A helical surface that mixes nonpolar and charged side chains posed the chemical problem here: covering a hydrophobic group releases water favorably, whereas burying a charge is costly unless it finds a partner. The target was a hemerythrin domain-containing protein from Thermomonas, and the binder was a nanobody, numbered sequentially rather than by an antibody scheme. All structures and binding outcomes were predicted by computation, not measured.

Target sequence: MPETIYDALRESHEIQRSLCRKLLRAKPGTQDRISLFKQLHTELAAHAAAEERFLYAPVLMHDAGLDSSRHALHEHHEMDELVEDLHKADAEGGQWLAVARKLSEKVHHHLREEEKKFFQVTGKILDDKQKVLAAKKYRKDYARMLAKLRA

Starting nanobody: DVQLVESGGGLVHPGGSLRLSCAASGRTSSILVMGWFRQAPGKDREFVAAISVDLGFTYYADSVQGRFTISRDNDKNSVYLQMNSLKPEDTAVYYCAAVVDDPDRDGGYLDMYWGRGTQVTVSS

Computed backbone of the complex, before any changes:
């Protein structure tokens, strides 16, 4: 079977989990915290933008997808707030790690809910051809967003 | 912002047909999905049909599958709902809706916009 939207999204989910682990292990006072945070933020933003456009939006209007999509969008907003909090925090201060842990926890919670619940809900709304086309459109938009955010 | 104006509602006998139109104006290039909901008196608003602008796919509620067809015109500013084989239970106010990518909110937040609705009455 060709790649589906769920295969493409899971690839990004593994990147996010890995970046969260590396971020929490980065030593205070090193450029690793700044660099890893930039990498995580970039991945989160590009993933969320393309995911919202090519998974959430198509299913948002459907009765079966409406509540789940609104919940997922709210979680994206909460993660954005935590990213902003971490950006403002002193990278060498004790508060930075506390905020980074909260962000990591929220990311892991969001990804688990998507993989266990939301993908099942949307899988009943989209047919196989739609899942494959959504993957292609997601990847193109994800790559576009990465280039924009890294410029 | 996006403004949505519905038209084409009316009274029709069971088995008849109607075509609803929804014209979008404003930031129409940011529209990702357009669609229709309906609300009968005393009931919750329910999904009817949607069309994804970029994916080109259509989605229908089970209750209208095979009877209703959603389409979009070539300039992407209007959507239509062709309603065939109408039944009394299709009687409702029909609302046009759009899902819009708000470029002023970095991070890709989606907004839904609604029209004012157009009445469809199916009665013998």
């Amino acid at each position: 079977m060709p790649e589906t939207i769920y295969d493409a999204l899971r690839e990004s989910h593994e990147i996010q989990r890995s970046l969260c682990r590396k971020l929490l292990r980065a030593k205070p006072g090193t450029q690793d915290r700044i660099s890893l945070f930039k990498q995580l933020h970039t991945e989160l933003a590009a993933h969320a933008a393309a995911e919202e456009r090519f998974l959430y939006a198509p299913v948002l209007m459907h009765d079966a997808g409406l509540d789940s999509s609104r919940h997922a969008l709210h979680e994206h907003h909460e993660m954005d707030e935590l990213v902003e909090d971490l950006h403002k925090a002193d990278a060498e201060g004790g508060q930075w790690l506390a905020v980074a842990r909260k962000l990591s926890e929220k990311v892991h919670h969001h990804l688990r809910e998507e993989e266990k619940k939301f993908f099942q809900v949307t899988g009943k709304i989209l047919d196989d051809k739609q899942k494959v086309l959504a993957a292609k459109k997601y990847r193109k938009d994800y790559a576009r967003m990465l280039a924009k955010l890294r410029a | 912002d996006v403004q949505l104006v519905e038209s084409g509602g009316g009274l029709v006998h069971p088995g008849g047909s109607l075509r609803l139109s929804c014209a979008a104006s404003g930031r129409t290039s940011s529209i990702l999905v357009m669609g229709w909901f309906r609300q009968a008196p005393g009931k919750d608003r329910e999904f009817v049909a949607a069309i994804s602008v970029d994916l080109g796919f259509t989605y229908y509620a089970d209750s209208v599958q095979g009877r209703f067809t959603i389409s979009r015109d070539n300039d992407k500013n209007s959507v239509y709902l062709q309603m065939n084989s109408l039944k009394p239970e299709d009687t409702a106010v029909y609302y046009c809706a759009a899902v819009v990518d708000d470029p002023d909110r970095d991070g890709g937040y989606l907004d839904m916009y609604w029209g004012r609705g157009t009445q469809v009455t199916v009665s013998s």

In the starting model, binder Val33, Phe37, Phe47, Ala50, Val99 and Met112 surrounded target Met61. The binder's CDR2 loop lay against target Phe54 and Leu133, while CDR3 reached target Glu52, Arg53, His77 and Asp80. Each mutant was made from, and compared with, the best design so far, called the template.

The first mutant combined G108S, Y109K and L110F, and was predicted to bind more weakly than the template. Binder Lys109 traded tyrosine's hydrogen bonds to target His77 and Asp80 for salt bridges to Glu52 and Asp80. Binder Phe110 gained target Leu60 but lost Tyr56. Disturbed packing may have outweighed the new charge pairs.

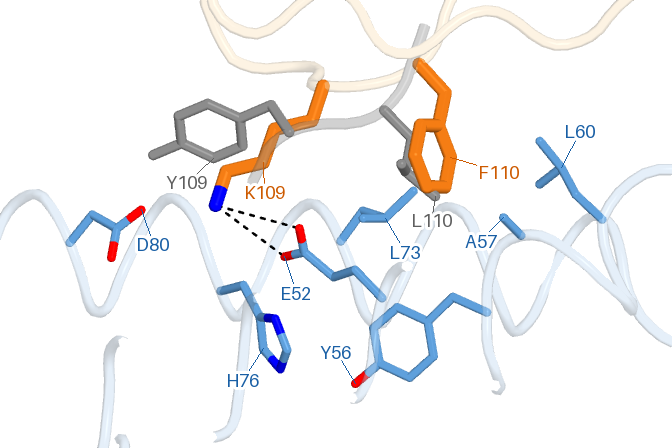
L110F and Y109K near target Glu52, Tyr56, Leu60 and Asp80, with old side chains gray, new ones orange and target residues blue. Only one of the repeated predictions is pictured each time, with dashes for its possible hydrogen bonds; only those that persist from model to model count as bonds in the text.

Following D54Y, A98L and D101Y, the modelled complex was less stable. Binder Tyr101 rested against target Arg53 but could not replace aspartate's salt bridge, and binder Tyr54 only grazed target Phe54, where aspartate had sat closely. Either loss could have mattered.

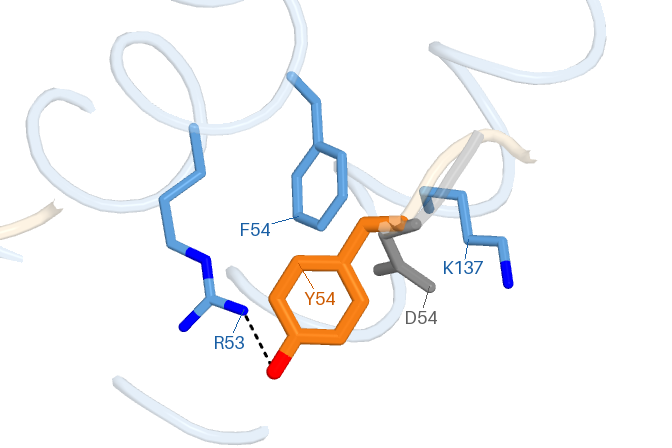
D54Y beside target Arg53, Phe54 and Lys137.

With D54Q, Y59H and Y109N, the binder was expected to hold the target about as strongly, and the template stayed. Binder Gln54 still met target Phe54, while binder His59 exchanged contact with target Leu126 for a hydrogen bond to His62. Binder Asn109 lost the hydrogen bonds to target His77 and Asp80, suggesting that they were dispensable or compensated.

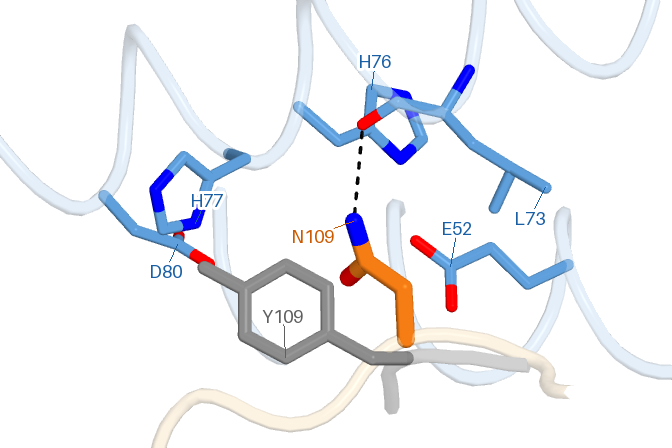
Y109N beside target Glu52, Leu73, His77 and Asp80.

For A97Y with G107A, the prediction flagged a loss of affinity. Binder Tyr97 reached target Met61, but elsewhere in CDR3, Val99 lost target Ala57 and Leu110 lost target Glu52. The added bulk may have displaced the loop.

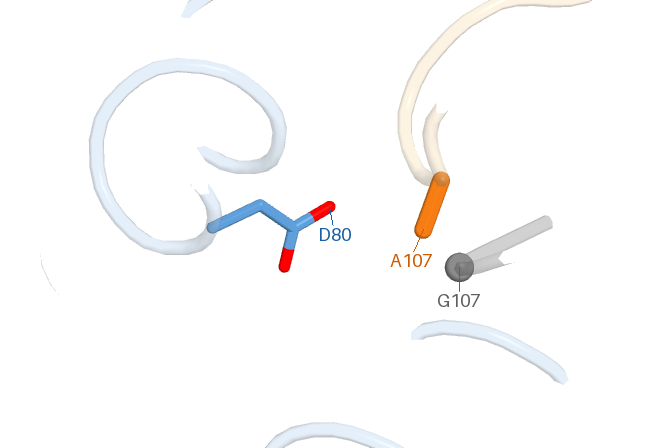
G107A beside target Asp80.

Taken together, M34L, T58S and P103A were predicted to tighten binding, and this mutant became the template. Binder Leu34 and Ser58 only brushed the target, like their predecessors, and Ala103 made no lasting contact. However, binder Tyr59 gained a hydrogen bond to the backbone of target Pro58. The benefit seemed indirect and could not be assigned to one mutation.

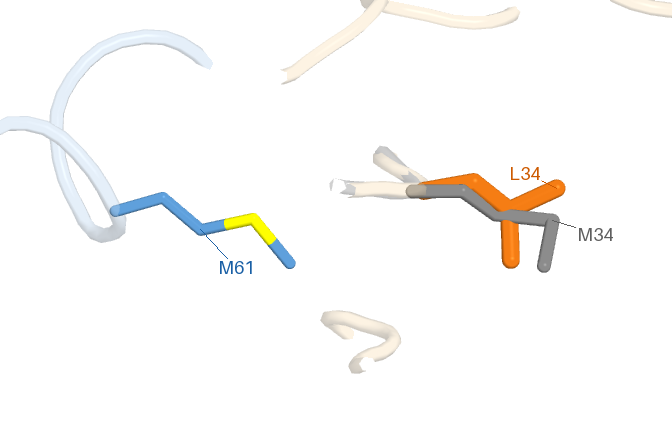
M34L beside target Met61.

Carrying G35I and G108I, the binder was severely impaired in predicted binding. The glycines had lain near target Met61 and Glu52, respectively. Branched side chains might have crowded the site or restricted the backbone, but the mutant could not be placed reliably enough to tell.

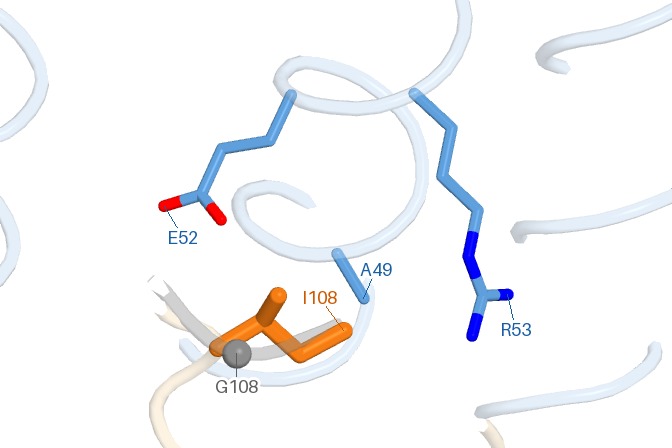
G108I beside target Ala49, Glu52 and Arg53.

The D102S mutant was computed to bind more strongly and became the template. Neither side chain at this CDR3 position engaged the target steadily. Binder Tyr109 regained a hydrogen bond to target His77, while binder Met112 lost target Leu60. Removing a charge may have resettled the loop, though no direct contact explained the gain.

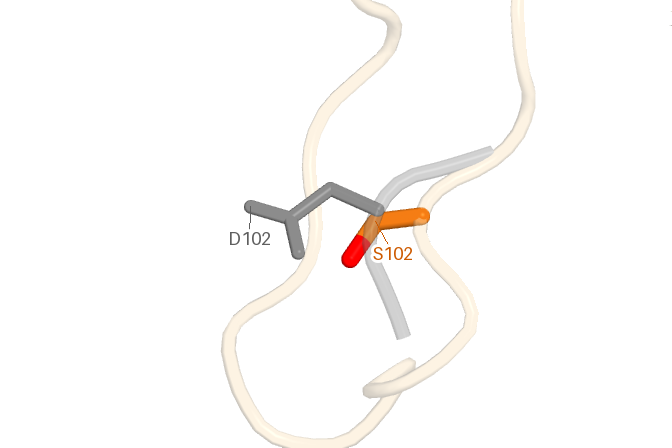
D102S, with no target residue close enough to be drawn.

After D54T, L55G and D101A, the modelled complex was far less stable. Binder Leu55 had fitted against target Phe54, Leu133, Ala134 and Lys137, a patch that glycine had no side chain to cover. Binder Ala101 also gave up the salt bridge to target Arg53. New salt bridges from binder Arg105 and Asp106 apparently could not repay these losses.

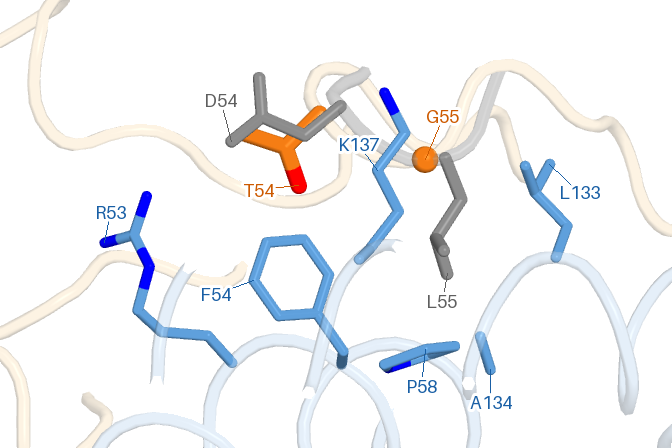
L55G and D54T beside target Phe54, Leu133, Ala134 and Lys137.

Given Y59R and Y109W, the binder was expected to bind far less strongly. Binder Arg59 kept the hydrogen bond to target Pro58 but no longer nestled against that proline. Binder Trp109 lost the hydrogen bond to target His77, although its backbone bonded to target Glu52. Binder Val33 and Leu110 lost target Pro58 and Leu60, respectively, so poorer nonpolar packing was a plausible cause.

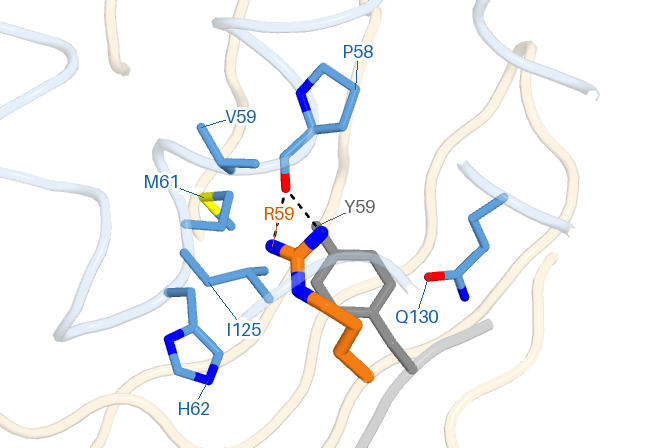
Y59R beside target Pro58, His62 and Ile125.

For F57N, D101Q and G108R, the prediction indicated little change in affinity, and the template stayed. Binder Asn57 lost target Leu126, and binder Gln101 touched target Arg53 without a salt bridge. Binder Arg108, however, paired with the carboxylates of target Glu52 and Asp80, which may have offset the losses.

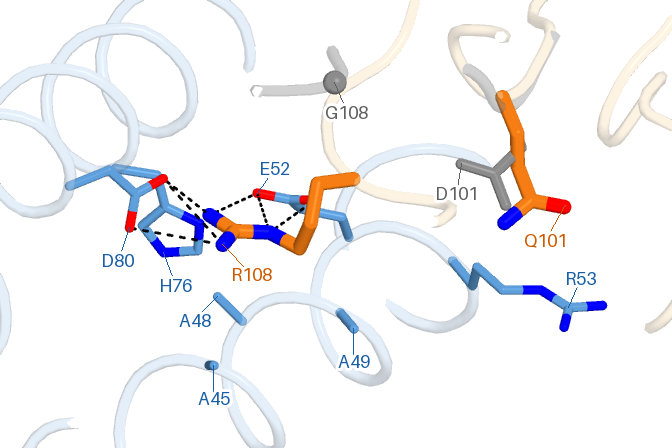
G108R and D101Q beside target Glu52, Arg53 and Asp80.

As a pair, F57N and M112I were predicted to loosen binding greatly. Binder Asn57 again lost target Leu126, while binder Ile112 met target Leu60 instead of Met61. The backbone hydrogen bond between binder Phe47 and target Asp63 also disappeared. Since F57N had been tolerated in other company, suspicion fell on replacing flexible methionine with branched isoleucine, though M112I was never tested alone.

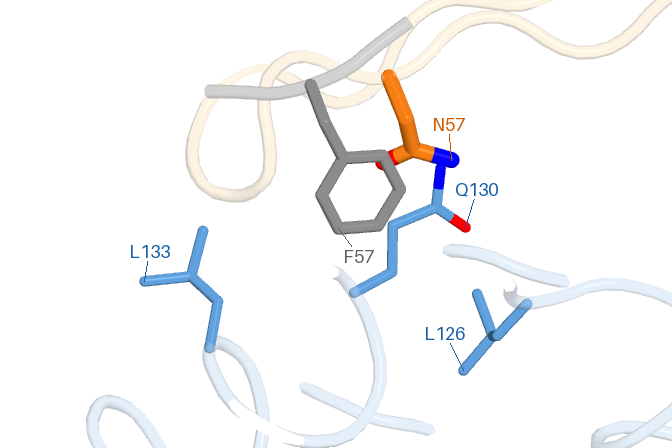
F57N beside target Leu126, Gln130 and Leu133.

Carrying D106K and Y109G, the binder improved in predicted binding and became the template. Binder Gly109 gave up target His77 and made a backbone hydrogen bond to target Glu52. Binder Lys106, like the aspartate before it, had no steady partner. Glycine may have let CDR3 settle closer, and lysine may have suited the acidic surface facing the loop, but their effects were not separated.

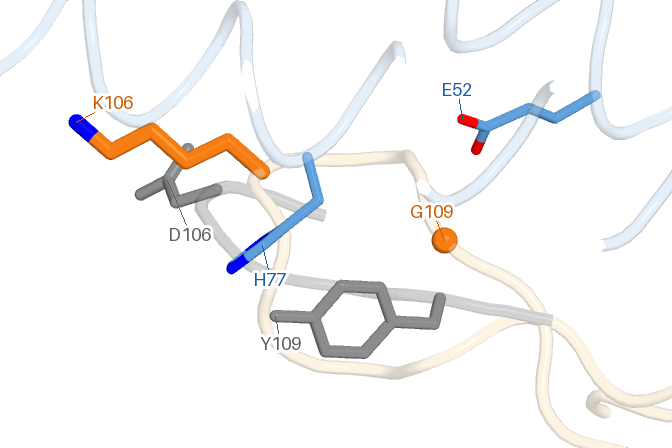
Y109G and D106K, shown with target Glu52 and His77.

The L55I mutant was computed to bind about as strongly as the template and was not kept. Binder Ile55 met the same target residues as leucine, namely Phe54, Leu133, Ala134 and Lys137. This patch appeared to accept either branching pattern in an aliphatic side chain of that size.

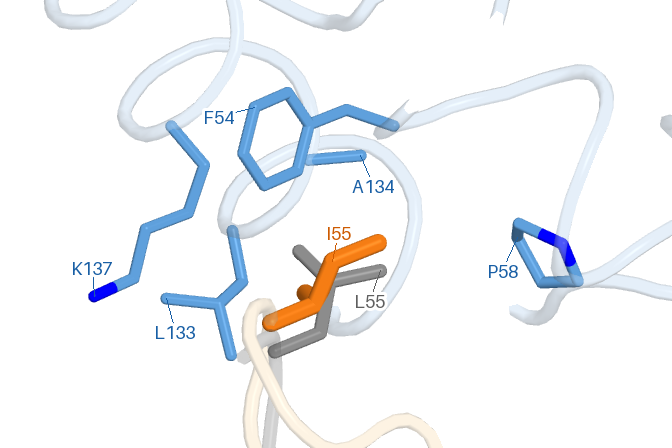
L55I beside target Phe54, Leu133, Ala134 and Lys137.

Following L32H, G107V and L110S, the modelled complex was far less stable. Binder Leu110 had lain among target Glu52, Tyr56, Ala57, Leu60 and Leu73, whereas small, polar serine merely skimmed Glu52. In CDR1, His32 lost target Ala57, and binder Phe47 lost its backbone hydrogen bond to target Asp63. Uncovering nonpolar surface probably cost more than binder Val107 gained against target Asp80.

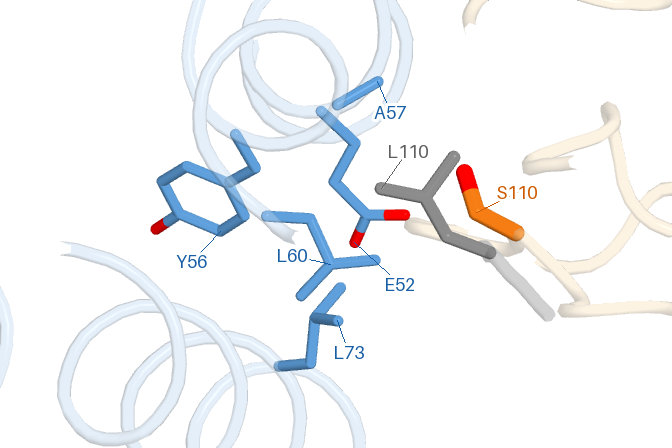
L110S beside target Glu52, Tyr56, Ala57, Leu60 and Leu73.

With L55F, Y59I and D101G, the binder was expected to bind far less strongly. Binder Phe55 covered much of leucine's patch, but binder Ile59, lacking a hydroxyl, lost the hydrogen bond to target Pro58, and binder Gly101 left target Arg53 without its salt bridge. These polar losses offered a likely explanation, although the larger ring could also have contributed.

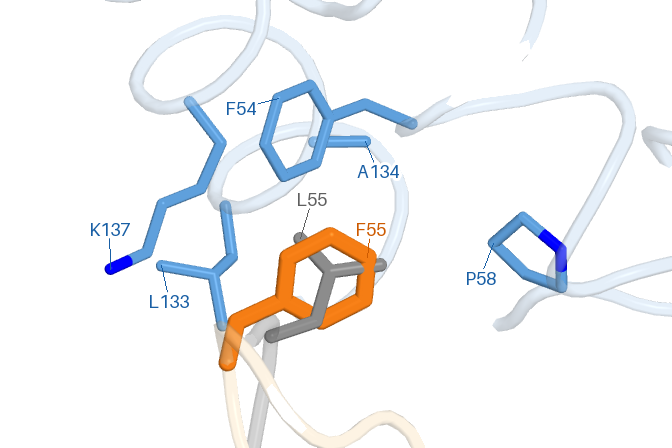
L55F beside target Phe54, Pro58, Leu133 and Lys137.

For L110K, the prediction flagged a large loss of affinity. No reliable binding arrangement emerged, so new contacts could not be read. Binder Leu110 had occupied a mostly nonpolar site, where burying lysine's charge was presumably too costly even with target Glu52 nearby.

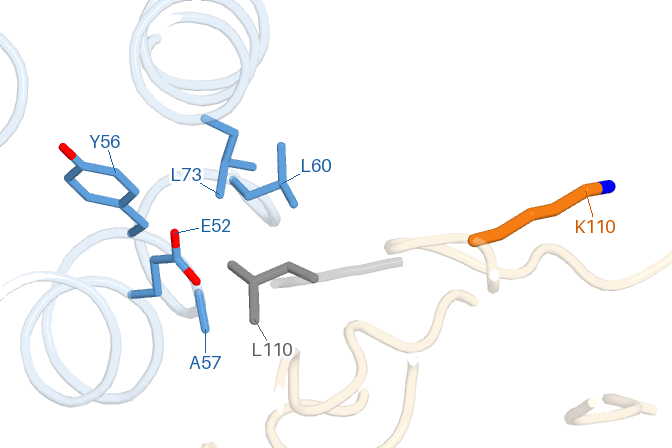
L110K laid onto the earlier design's pose, beside target Glu52, Tyr56, Ala57, Leu60 and Leu73.

The best design overall carried M34L, T58S, D102S, P103A, D106K and Y109G. It was predicted to bind far better than the starting nanobody, with a confidently modelled interface.

Final sequence: DVQLVESGGGLVHPGGSLRLSCAASGRTSSILVLGWFRQAPGKDREFVAAISVDLGFSYYADSVQGRFTISRDNDKNSVYLQMNSLKPEDTAVYYCAAVVDSADRKGGGLDMYWGRGTQVTVSS

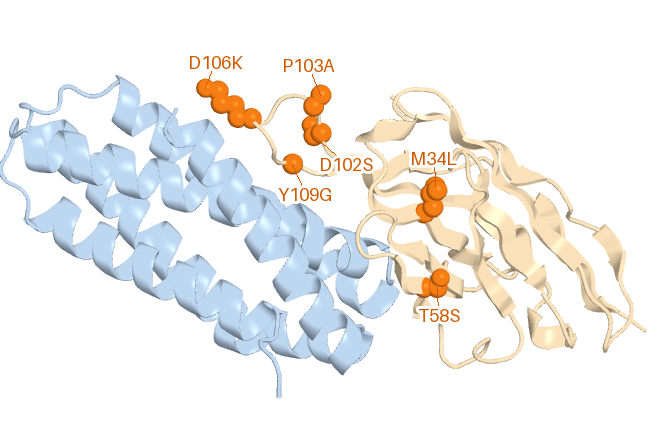
The whole final complex, with the target pale blue, the binder pale orange and side chains that differ from the start as orange spheres.

The predictions favored a binder with a closely fitted hydrophobic center. Binder Val33, Phe37, Phe47, Ala50, Ala97, Val99 and Met112 enclosed target Met61. Leucine suited binder position 110, against target Tyr56, Ala57, Leu60 and Leu73, and either leucine or isoleucine suited position 55, against target Phe54 and Leu133.

Around that center, the predictions favored specific polar partners: binder Tyr59 for the backbone of target Pro58, binder Asp101 for target Arg53, and binder Arg105 for target Glu52 and Asp80, with the backbone of binder Gly109 also engaging Glu52. Histidine at binder position 59 and glutamine at 101 were tolerated, each alongside other mutations. Positions with little direct contact were worth varying, since every improved mutant included one.

The clearest thing to avoid was lysine at binder position 110. On the less direct evidence of combined mutations, the predictions also disfavored serine or phenylalanine there, stripping the side chains from 55 and 101, adding bulk at 35 or 97, arginine or isoleucine at 59, and isoleucine at 112. Extra salt bridges at the rim did not guarantee better predicted binding when nonpolar packing was lost.